A nanobody against a DksA/TraR zinc finger protein

The site is mostly loop, rich in carboxylates and short of hydrophobic side chains, so a binder has to compete with water for much of what it touches. It belongs to a DksA/TraR C4-type zinc finger domain-containing protein from Candidatus Moranbacteria. All structures and binding effects here are computed estimates, and none has been tested experimentally.

Target sequence: MTPAVRKQVSEGIQRQLRAAEAKAKDDFTLILIRTRVRSAEKRVADETFGKCTIDNKTINLGVLQKDPSQPYCEECERRIAKIHKWLLKKLSESRKELDGITATTRSILKNDSAKTIGKEGDIVLPDVDVPNIRSGRLKQEIRQMEESLISMAKGEYDGACESCEEPIPEGRLKIFPGTKKCTTCAGGTKKERD

Starting nanobody: DVQLVESGGGLVQPGGSLRLSCAASGRTFTDYDYGWFRQAPGKAREFVVAIRFSGITLDAVSLEGRFTISRDNAKNTVYLQINSLRPEDTAVYYCASVRGGGGRRVKSPDGYDYWGQGTLVTVSS

Predicted complex (target, then binder):
Amino acid sequence: MTPAVRKQVSEGIQRQLRAAEAKAKDDFTLILIRTRVRSAEKRVADETFGKCTIDNKTINLGVLQKDPSQPYCEECERRIAKIHKWLLKKLSESRKELDGITATTRSILKNDSAKTIGKEGDIVLPDVDVPNIRSGRLKQEIRQMEESLISMAKGEYDGACESCEEPIPEGRLKIFPGTKKCTTCAGGTKKERD
Amino acid sequence: DVQLVESGGGLVQPGGSLRLSCAASGRTFTDYDYGWFRQAPGKAREFVVAIRFSGITLDAVSLEGRFTISRDNAKNTVYLQINSLRPEDTAVYYCASVRGGGGRRVKSPDGYDYWGQGTLVTVSS
């Protein structure tokens, strides 16, 4: 890449960053934007810019003119865009569910614990074990989906199994978009061989 | 197409560090994935770390981040930095490569087409 072309690409990436930062609605979206831009700048610096990070195909110039931080070719993007959509939808649903559990727990503790007096005059707290166990699992699922979105922004993730590296079936990703393992590796029927 | 020559092996003390080099020859260095594997006597060849053609690195979780891969595109050389050496790290270390983007598995020896001769690392107690 000539110095003039490198300068033009870097300027395009910075315009994209400024525009996206102005529109960002929350801190996580800002993290994704900045991660994507930093990854693109790294590809410019190491002379790998313009190639798909998954299959090494040249990314269409028209795509890069509109989206200079794009790490994927059109073929890979078709799969990745589906996974991205499922991740965003499930992440939003899971965050709403977590907020509901948190609000319910606070309401139970505020109202029930203040009014409940035990046999010895002590305050008897309501049972919150079920909401706490569910919220713990949900927090873990949210973290996994956030990690997948971050890896995808870096060009590091296309829905491959972390154990065997084969594509996770799209049907599994549609239902469990945060999963890191294919059905076989998740079932525990094979020992990991690293 | 590609020839790989490892160097930098030798005898080291536990807790020490070592940097291995893999000089690559042939066509376009940056179009290839590179991996480091190791093989102790009587054991299967084991994945250590890899760097994809894109610059993305992968490591074996069981090695606890003690092994770092890097590359120098100007010198057509891949490096393996080994820190906090332990006696169980004693093995022959192999550099391997495959043309990037072919859907090959970089954590498996079966995913690589070209192999170096290996360099012996011995960690004495």
């Amino acid at each position: 890449m000539t110095p003039a072309v490198r300068k033009q690409v870097s300027e395009g990436i910075q315009r994209q960053l400024r525009a996206a930062e102005a529109k960002a609605k929350d801190d996580f979206t800002l993290i994704l934007i900045r991660t994507r831009v930093r990854s693109a700048e790294k590809r410019v610096a190491d002379e790998t810019f313009g190639k798909c990070t998954i299959d090494n195909k040249t990314i269409n110039l028209g795509v890069l003119q509109k989206d200079p931080s794009q790490p994927y070719c059109e073929e890979c993007e078709r799969r990745i865009a589906k996974i991205h959509k499922w991740l965003l939808k499930k992440l939003s649903e899971s965050r709403k569910e977590l907020d509901g559990i948190t609000a319910t727990t606070r309401s139970i503790l505020k109202n029930d614990s203040a009014k409940t007096i035990g046999k010895e005059g002590d305050i008897v707290l309501p049972d919150v074990d079920v909401p706490n166990i569910r919220s713990g699992r949900l927090k873990q699922e949210i973290r996994q989906m956030e990690e997948s979105l971050i890896s995808m922004a870096k060009g590091e993730y296309d829905g491959a199994c972390e154990s065997c590296e084969e594509p996770i079936p799209e049907g599994r990703l549609k239902i469990f978009p945060g999963t890191k393992k294919c059905t076989t590796c998740a079932g525990g029927t094979k020992k990991e061989r690293d | 197409d590609v020839q790989l020559v490892e160097s930098g092996g030798g005898l080291v003390q536990p807790g020490g560090s070592l940097r291995l080099s893999c000089a690559a020859s042939g066509r376009t260095f940056t179009d290839y994935d590179y991996g480091w594997f190791r093989q102790a006597p009587g054991k299967a060849r084991e994945f250590v770390v890899a760097i994809r053609f894109s610059g993305i690195t992968l490591d074996a979780v069981s090695l606890e981040g003690r092994f770092t891969i890097s590359r120098d595109n100007a010198k057509n050389t891949v490096y393996l930095q080994i820190n906090s050496l332990r006696p169980e790290d004693t093995a022959v270390y192999y550099c391997a490569s495959v043309r990037g983007g072919g859907g090959r598995r970089v954590k498996s020896p079966d995913g690589y087409d070209y192999w170096g001769q290996g360099t012996l690392v011995t960690v004495s107690s």

Numbering is sequential along each chain, and residues are the binder's unless assigned to the target. Initially, D31 in CDR1 pairs with target K51, CDR2 rests against target residues 52–56 and E156, and CDR3 meets target E162 and E165. Each round modifies the best design so far, called the parent sequence.

Round 1 tries S54A in CDR2. The change is predicted to help binding. Serine and alanine both rest against target T53, so the contacts do not explain the gain, though shedding a hydroxyl may make burial cheaper. A54 enters the parent sequence.

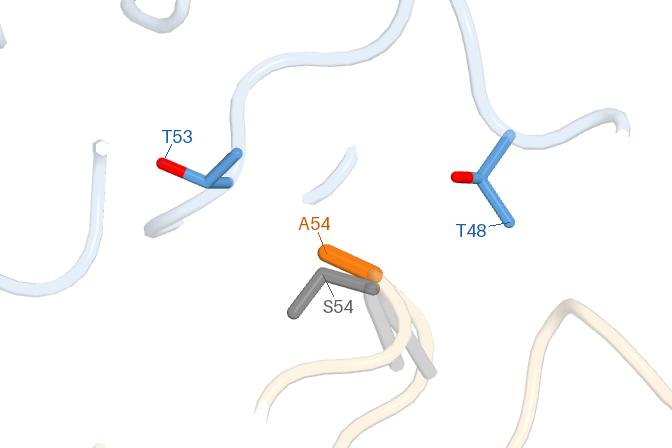
S54A near target T48 and T53, with the old side chain gray, the new one orange and target residues blue. Here and below, any dashes link polar atoms that lie close in one sampled model; the description keeps to bonds found in a majority of the models.

Round 2 tries A54N. Adding this change should make binding much weaker. Alanine lies against target T53, whereas the asparagine variant has no reliable modeled placement. The position probably prefers something small and nonpolar, and A54 stays.

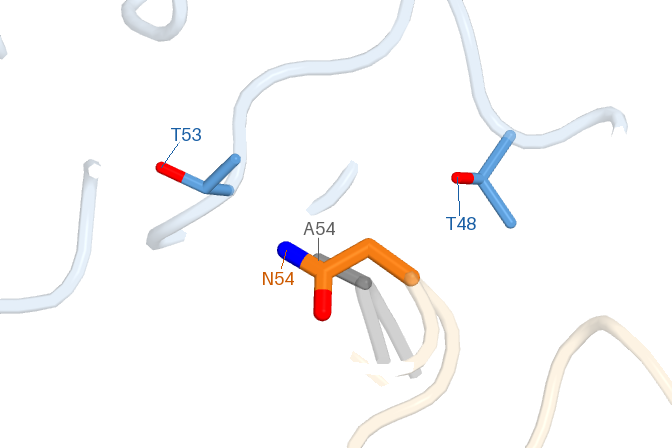
A54N with target T48 and T53.

Round 3 combines R52F and G55L in CDR2. My guess is that the pair weakens binding. R52 originally hydrogen-bonds to the backbone of target I54, and G55 has no consistent partner. The variant docks differently, with F52 against target I31 and L55 against target R38, to which it also makes a backbone hydrogen bond. Neither change can be blamed alone, and both are dropped.

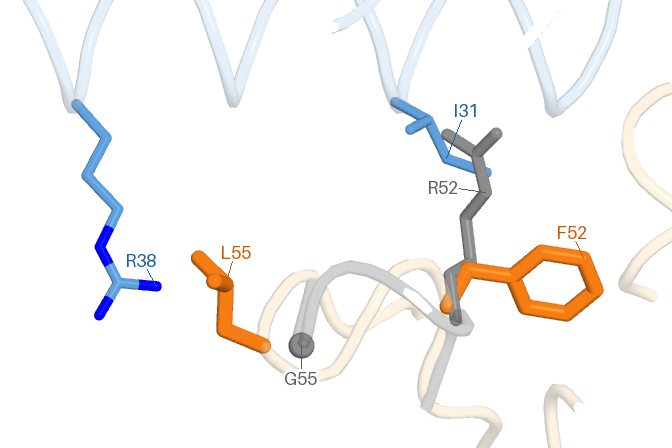
R52F and G55L near target I31 and R38, with the old binder superimposed on the new pose.

Round 4 tests F53Y in CDR2. The predicted direction for binding is sharply downward. Phenylalanine lies across target C52, T53, I54 and N56, but with tyrosine no convincing complex emerges. The extra hydroxyl may lack room or a partner. F53 stays.

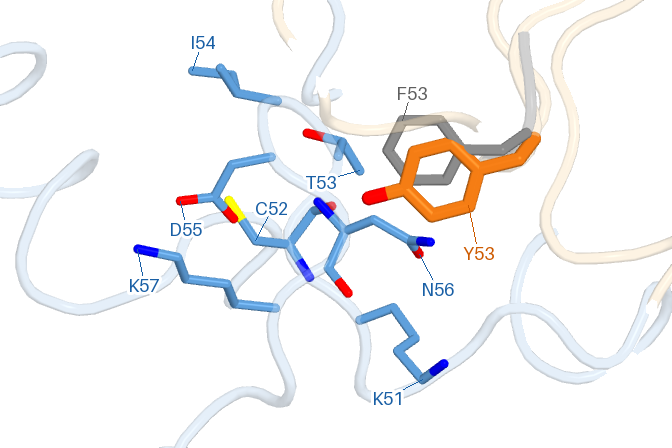
F53Y laid onto the earlier pose, beside target residues K51 through K57.

Round 5 pairs F53L with V106Y in CDR3. The changes are predicted to hurt binding badly. In the parent sequence, F53 covers its patch of target loop and V106 makes a backbone hydrogen bond to target E165. The variant cannot be placed with confidence, and this round cannot separate the two effects. Both are discarded.

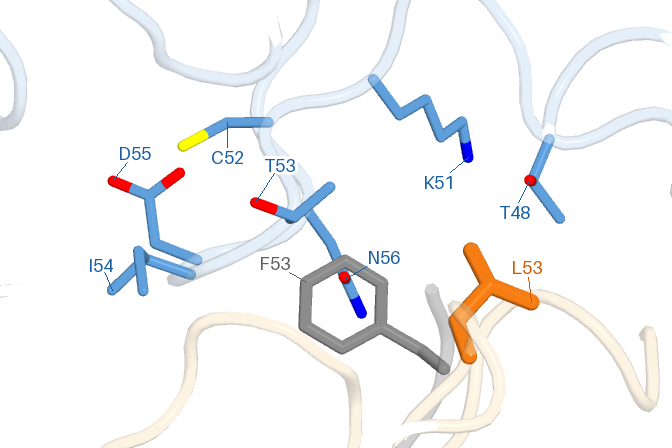
F53L with target T48 and K51 through N56.

Round 6 combines F53Y with G100S in CDR3. Together they should make binding much weaker. G100 only grazes target N56, next to where F53 sits, and the variant again lacks a dependable pose. Tyrosine alone was already this damaging, so little can be said about serine. Neither is kept.

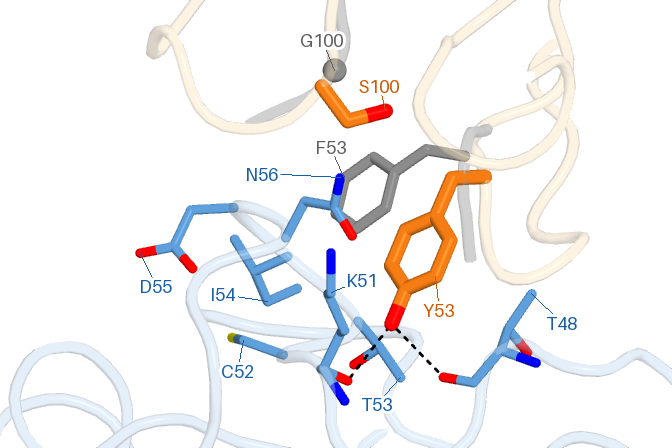
F53Y and G100S with target T48 and K51 through N56.

Round 7 tries I56R in CDR2. I expect it to strengthen binding. Isoleucine simply leans on target E156. Arginine keeps that contact, hydrogen-bonds to the same residue's backbone and forms a salt bridge with target D158. Elsewhere, T30 now meets target T48 and R52 pairs with target E165. A long cationic side chain plausibly suits this acidic edge better than a hydrocarbon. R56 is carried forward.

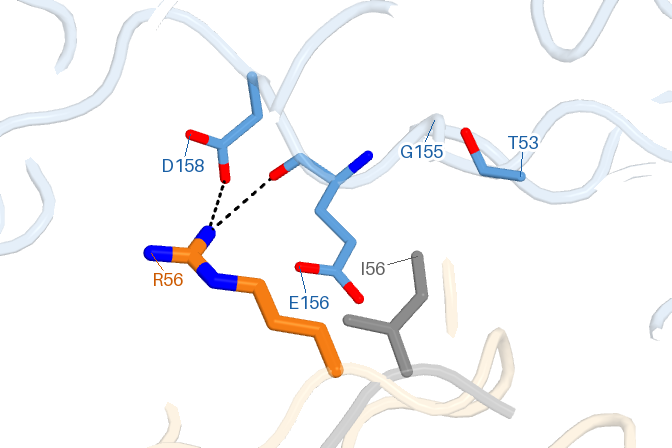
I56R with target T53, G155, E156 and D158.

Round 8 tests T30S and D33N in CDR1. Predicted binding moves downward. Threonine sits against target T48, which serine hardly reaches, and position 33 has no stable contact in either form. F53 also loses target C52. The missing methyl group could matter, but so could the lost charge. The parent sequence stands.

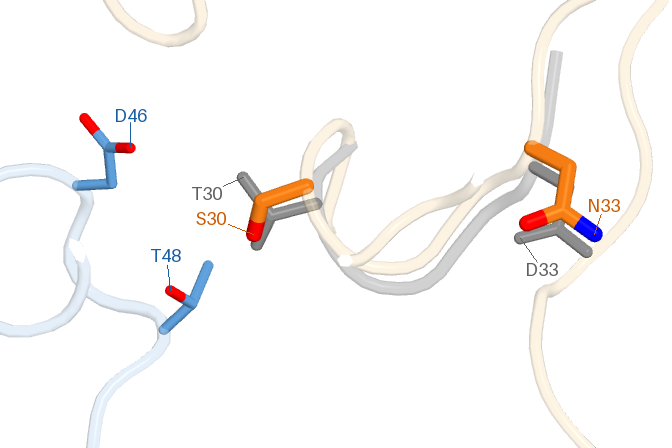
T30S and D33N with target D46 and T48.

Round 9 tries S108W in CDR3. The change is predicted to be roughly neutral for binding. Serine skims target E165, and tryptophan only brushes target C164 and E165, while F53 loses target C52. The large ring seems to find little to bury against, and S108 stays.

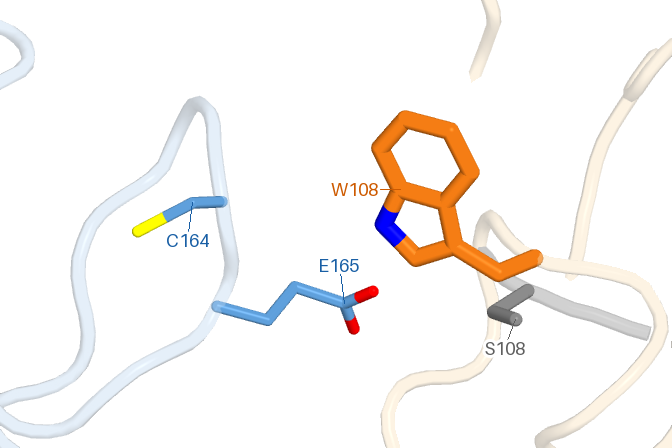
S108W with target C164 and E165.

Round 10 tests G100A. Adding the methyl group should make binding weaker. Glycine lightly touches target D55 and N56. Alanine settles more firmly on target N56, but the salt bridges from D31 to target K51 and from R52 to target E165 disappear. The local gain may shift the binder at their expense. G100 is retained.

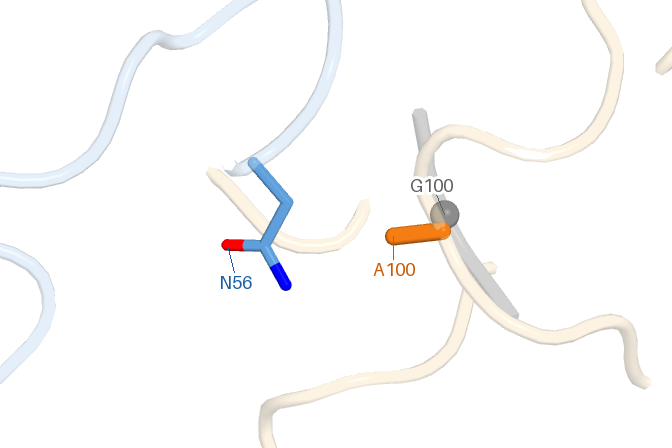
G100A with target N56.

Round 11 tries F53L alone. My guess is that it greatly weakens binding. The phenylalanine contacts with target C52, T53, I54 and N56 give way to no trustworthy pose. Since leucine and tyrosine both do poorly, the spot apparently needs a flat ring without a polar tip. F53 remains.

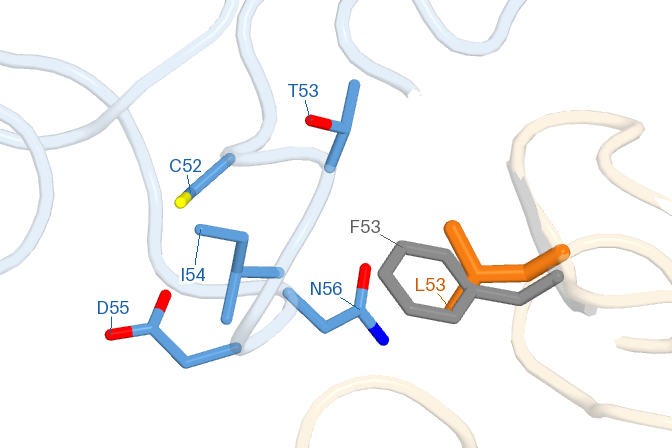
F53L laid onto the earlier pose, beside target C52 through N56.

Round 12 combines Y34M in CDR1 with R105K in CDR3. The predicted direction for binding is upward. Position 34 makes no lasting target contact before or after. R105 rests on target E165, while lysine lies against both target E165 and E166 and forms a salt bridge with the latter. F53 loses target C52, so that contact seems dispensable. The new bridge is a plausible cause of the gain, but neither change is isolated. Both join the parent sequence.

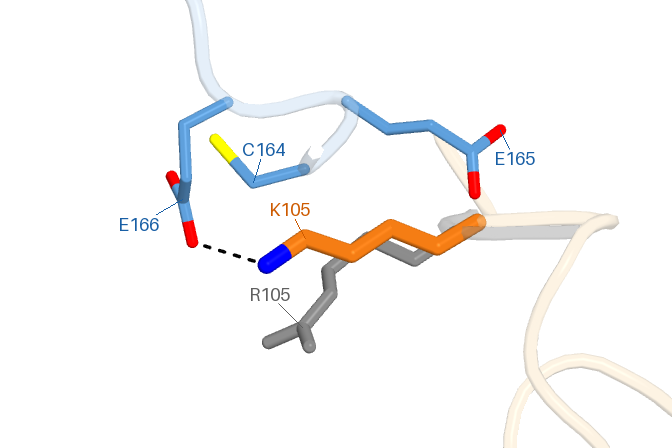
R105K with target C164, E165 and E166.

Round 13 pairs F53L with K105N. These changes are predicted to hurt binding severely. They remove the ring lying on target T53, I54 and N56 and the charge paired with target E166, and the model finds no credible arrangement. F53L could account for this by itself, leaving the effect of asparagine unknown. Both are dropped.

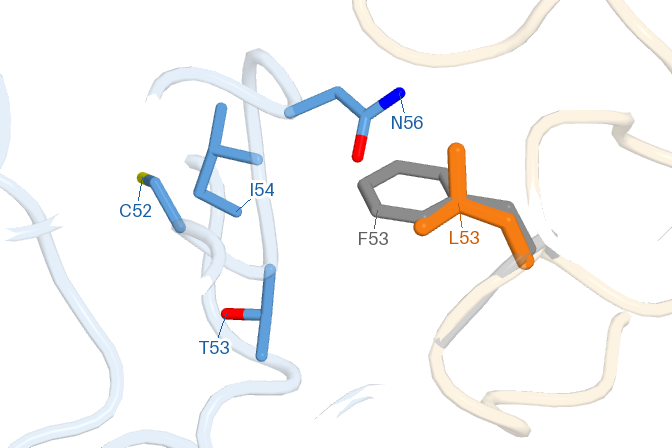
F53L laid onto the earlier pose, beside target C52, T53, I54 and N56.

Round 14 tries R104K in CDR3. It should leave binding about the same. Neither side chain engages the target consistently, and the charge is conserved. R104 stays.

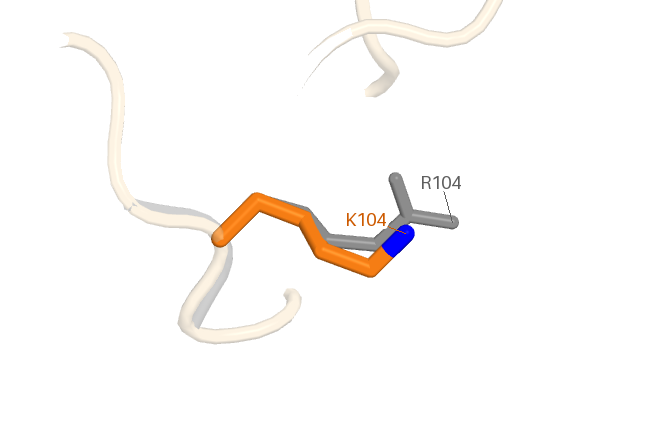
R104K, with no target residue close enough to draw.

Round 15 tests G101Y in CDR3. I expect it to weaken binding greatly. Glycine grazes target I54, D55 and N56, and tyrosine grazes only the first two. That small difference does not explain the drop, though the loop may need glycine's flexibility or small size. G101 stays.

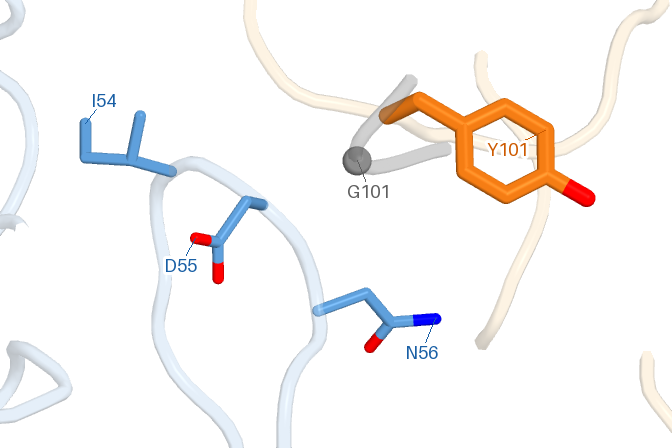
G101Y with target I54, D55 and N56.

The best design comes from round 12 and carries Y34M, S54A, I56R and R105K. It is predicted to bind far better than the start, with moderate confidence in the modeled interface.

Final nanobody: DVQLVESGGGLVQPGGSLRLSCAASGRTFTDYDMGWFRQAPGKAREFVVAIRFAGRTLDAVSLEGRFTISRDNAKNTVYLQINSLRPEDTAVYYCASVRGGGGRKVKSPDGYDYWGQGTLVTVSS

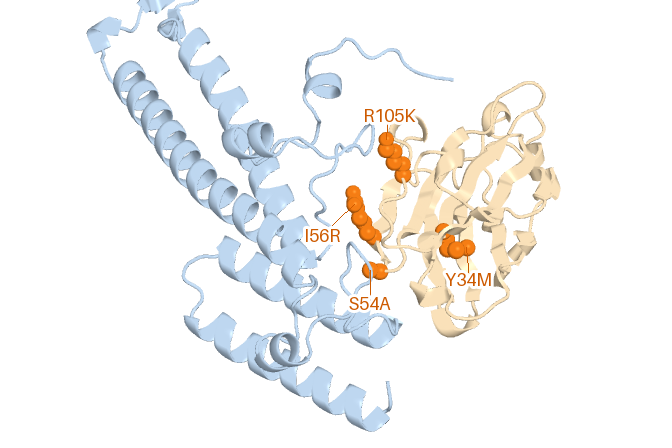
The final complex, with the target pale blue, the binder pale orange and side chains that differ from the start as orange spheres.

The predictions favor phenylalanine at 53, lying on target T53, I54 and N56, with a small nonpolar alanine beside it at 54. Around this core they favor positive charges that reach a carboxylate: R56 to target D158, R52 to target E165 and, with less certain credit, K105 to target E166. D31 supplies the opposite charge for target K51 and hydrogen-bonds to target N56. Hydrogen bonds involving backbone complete the interface, from V106 to target E165, K107 to target E162 and E165, and framework N73 to target D46.

The models argue against tyrosine or leucine at 53, asparagine at 54, alanine at 100 and tyrosine at 101, so both of those glycines are best kept. The pairs R52F with G55L and T30S with D33N are also disfavored, while tryptophan at 108 or lysine at 104 offers no predicted benefit.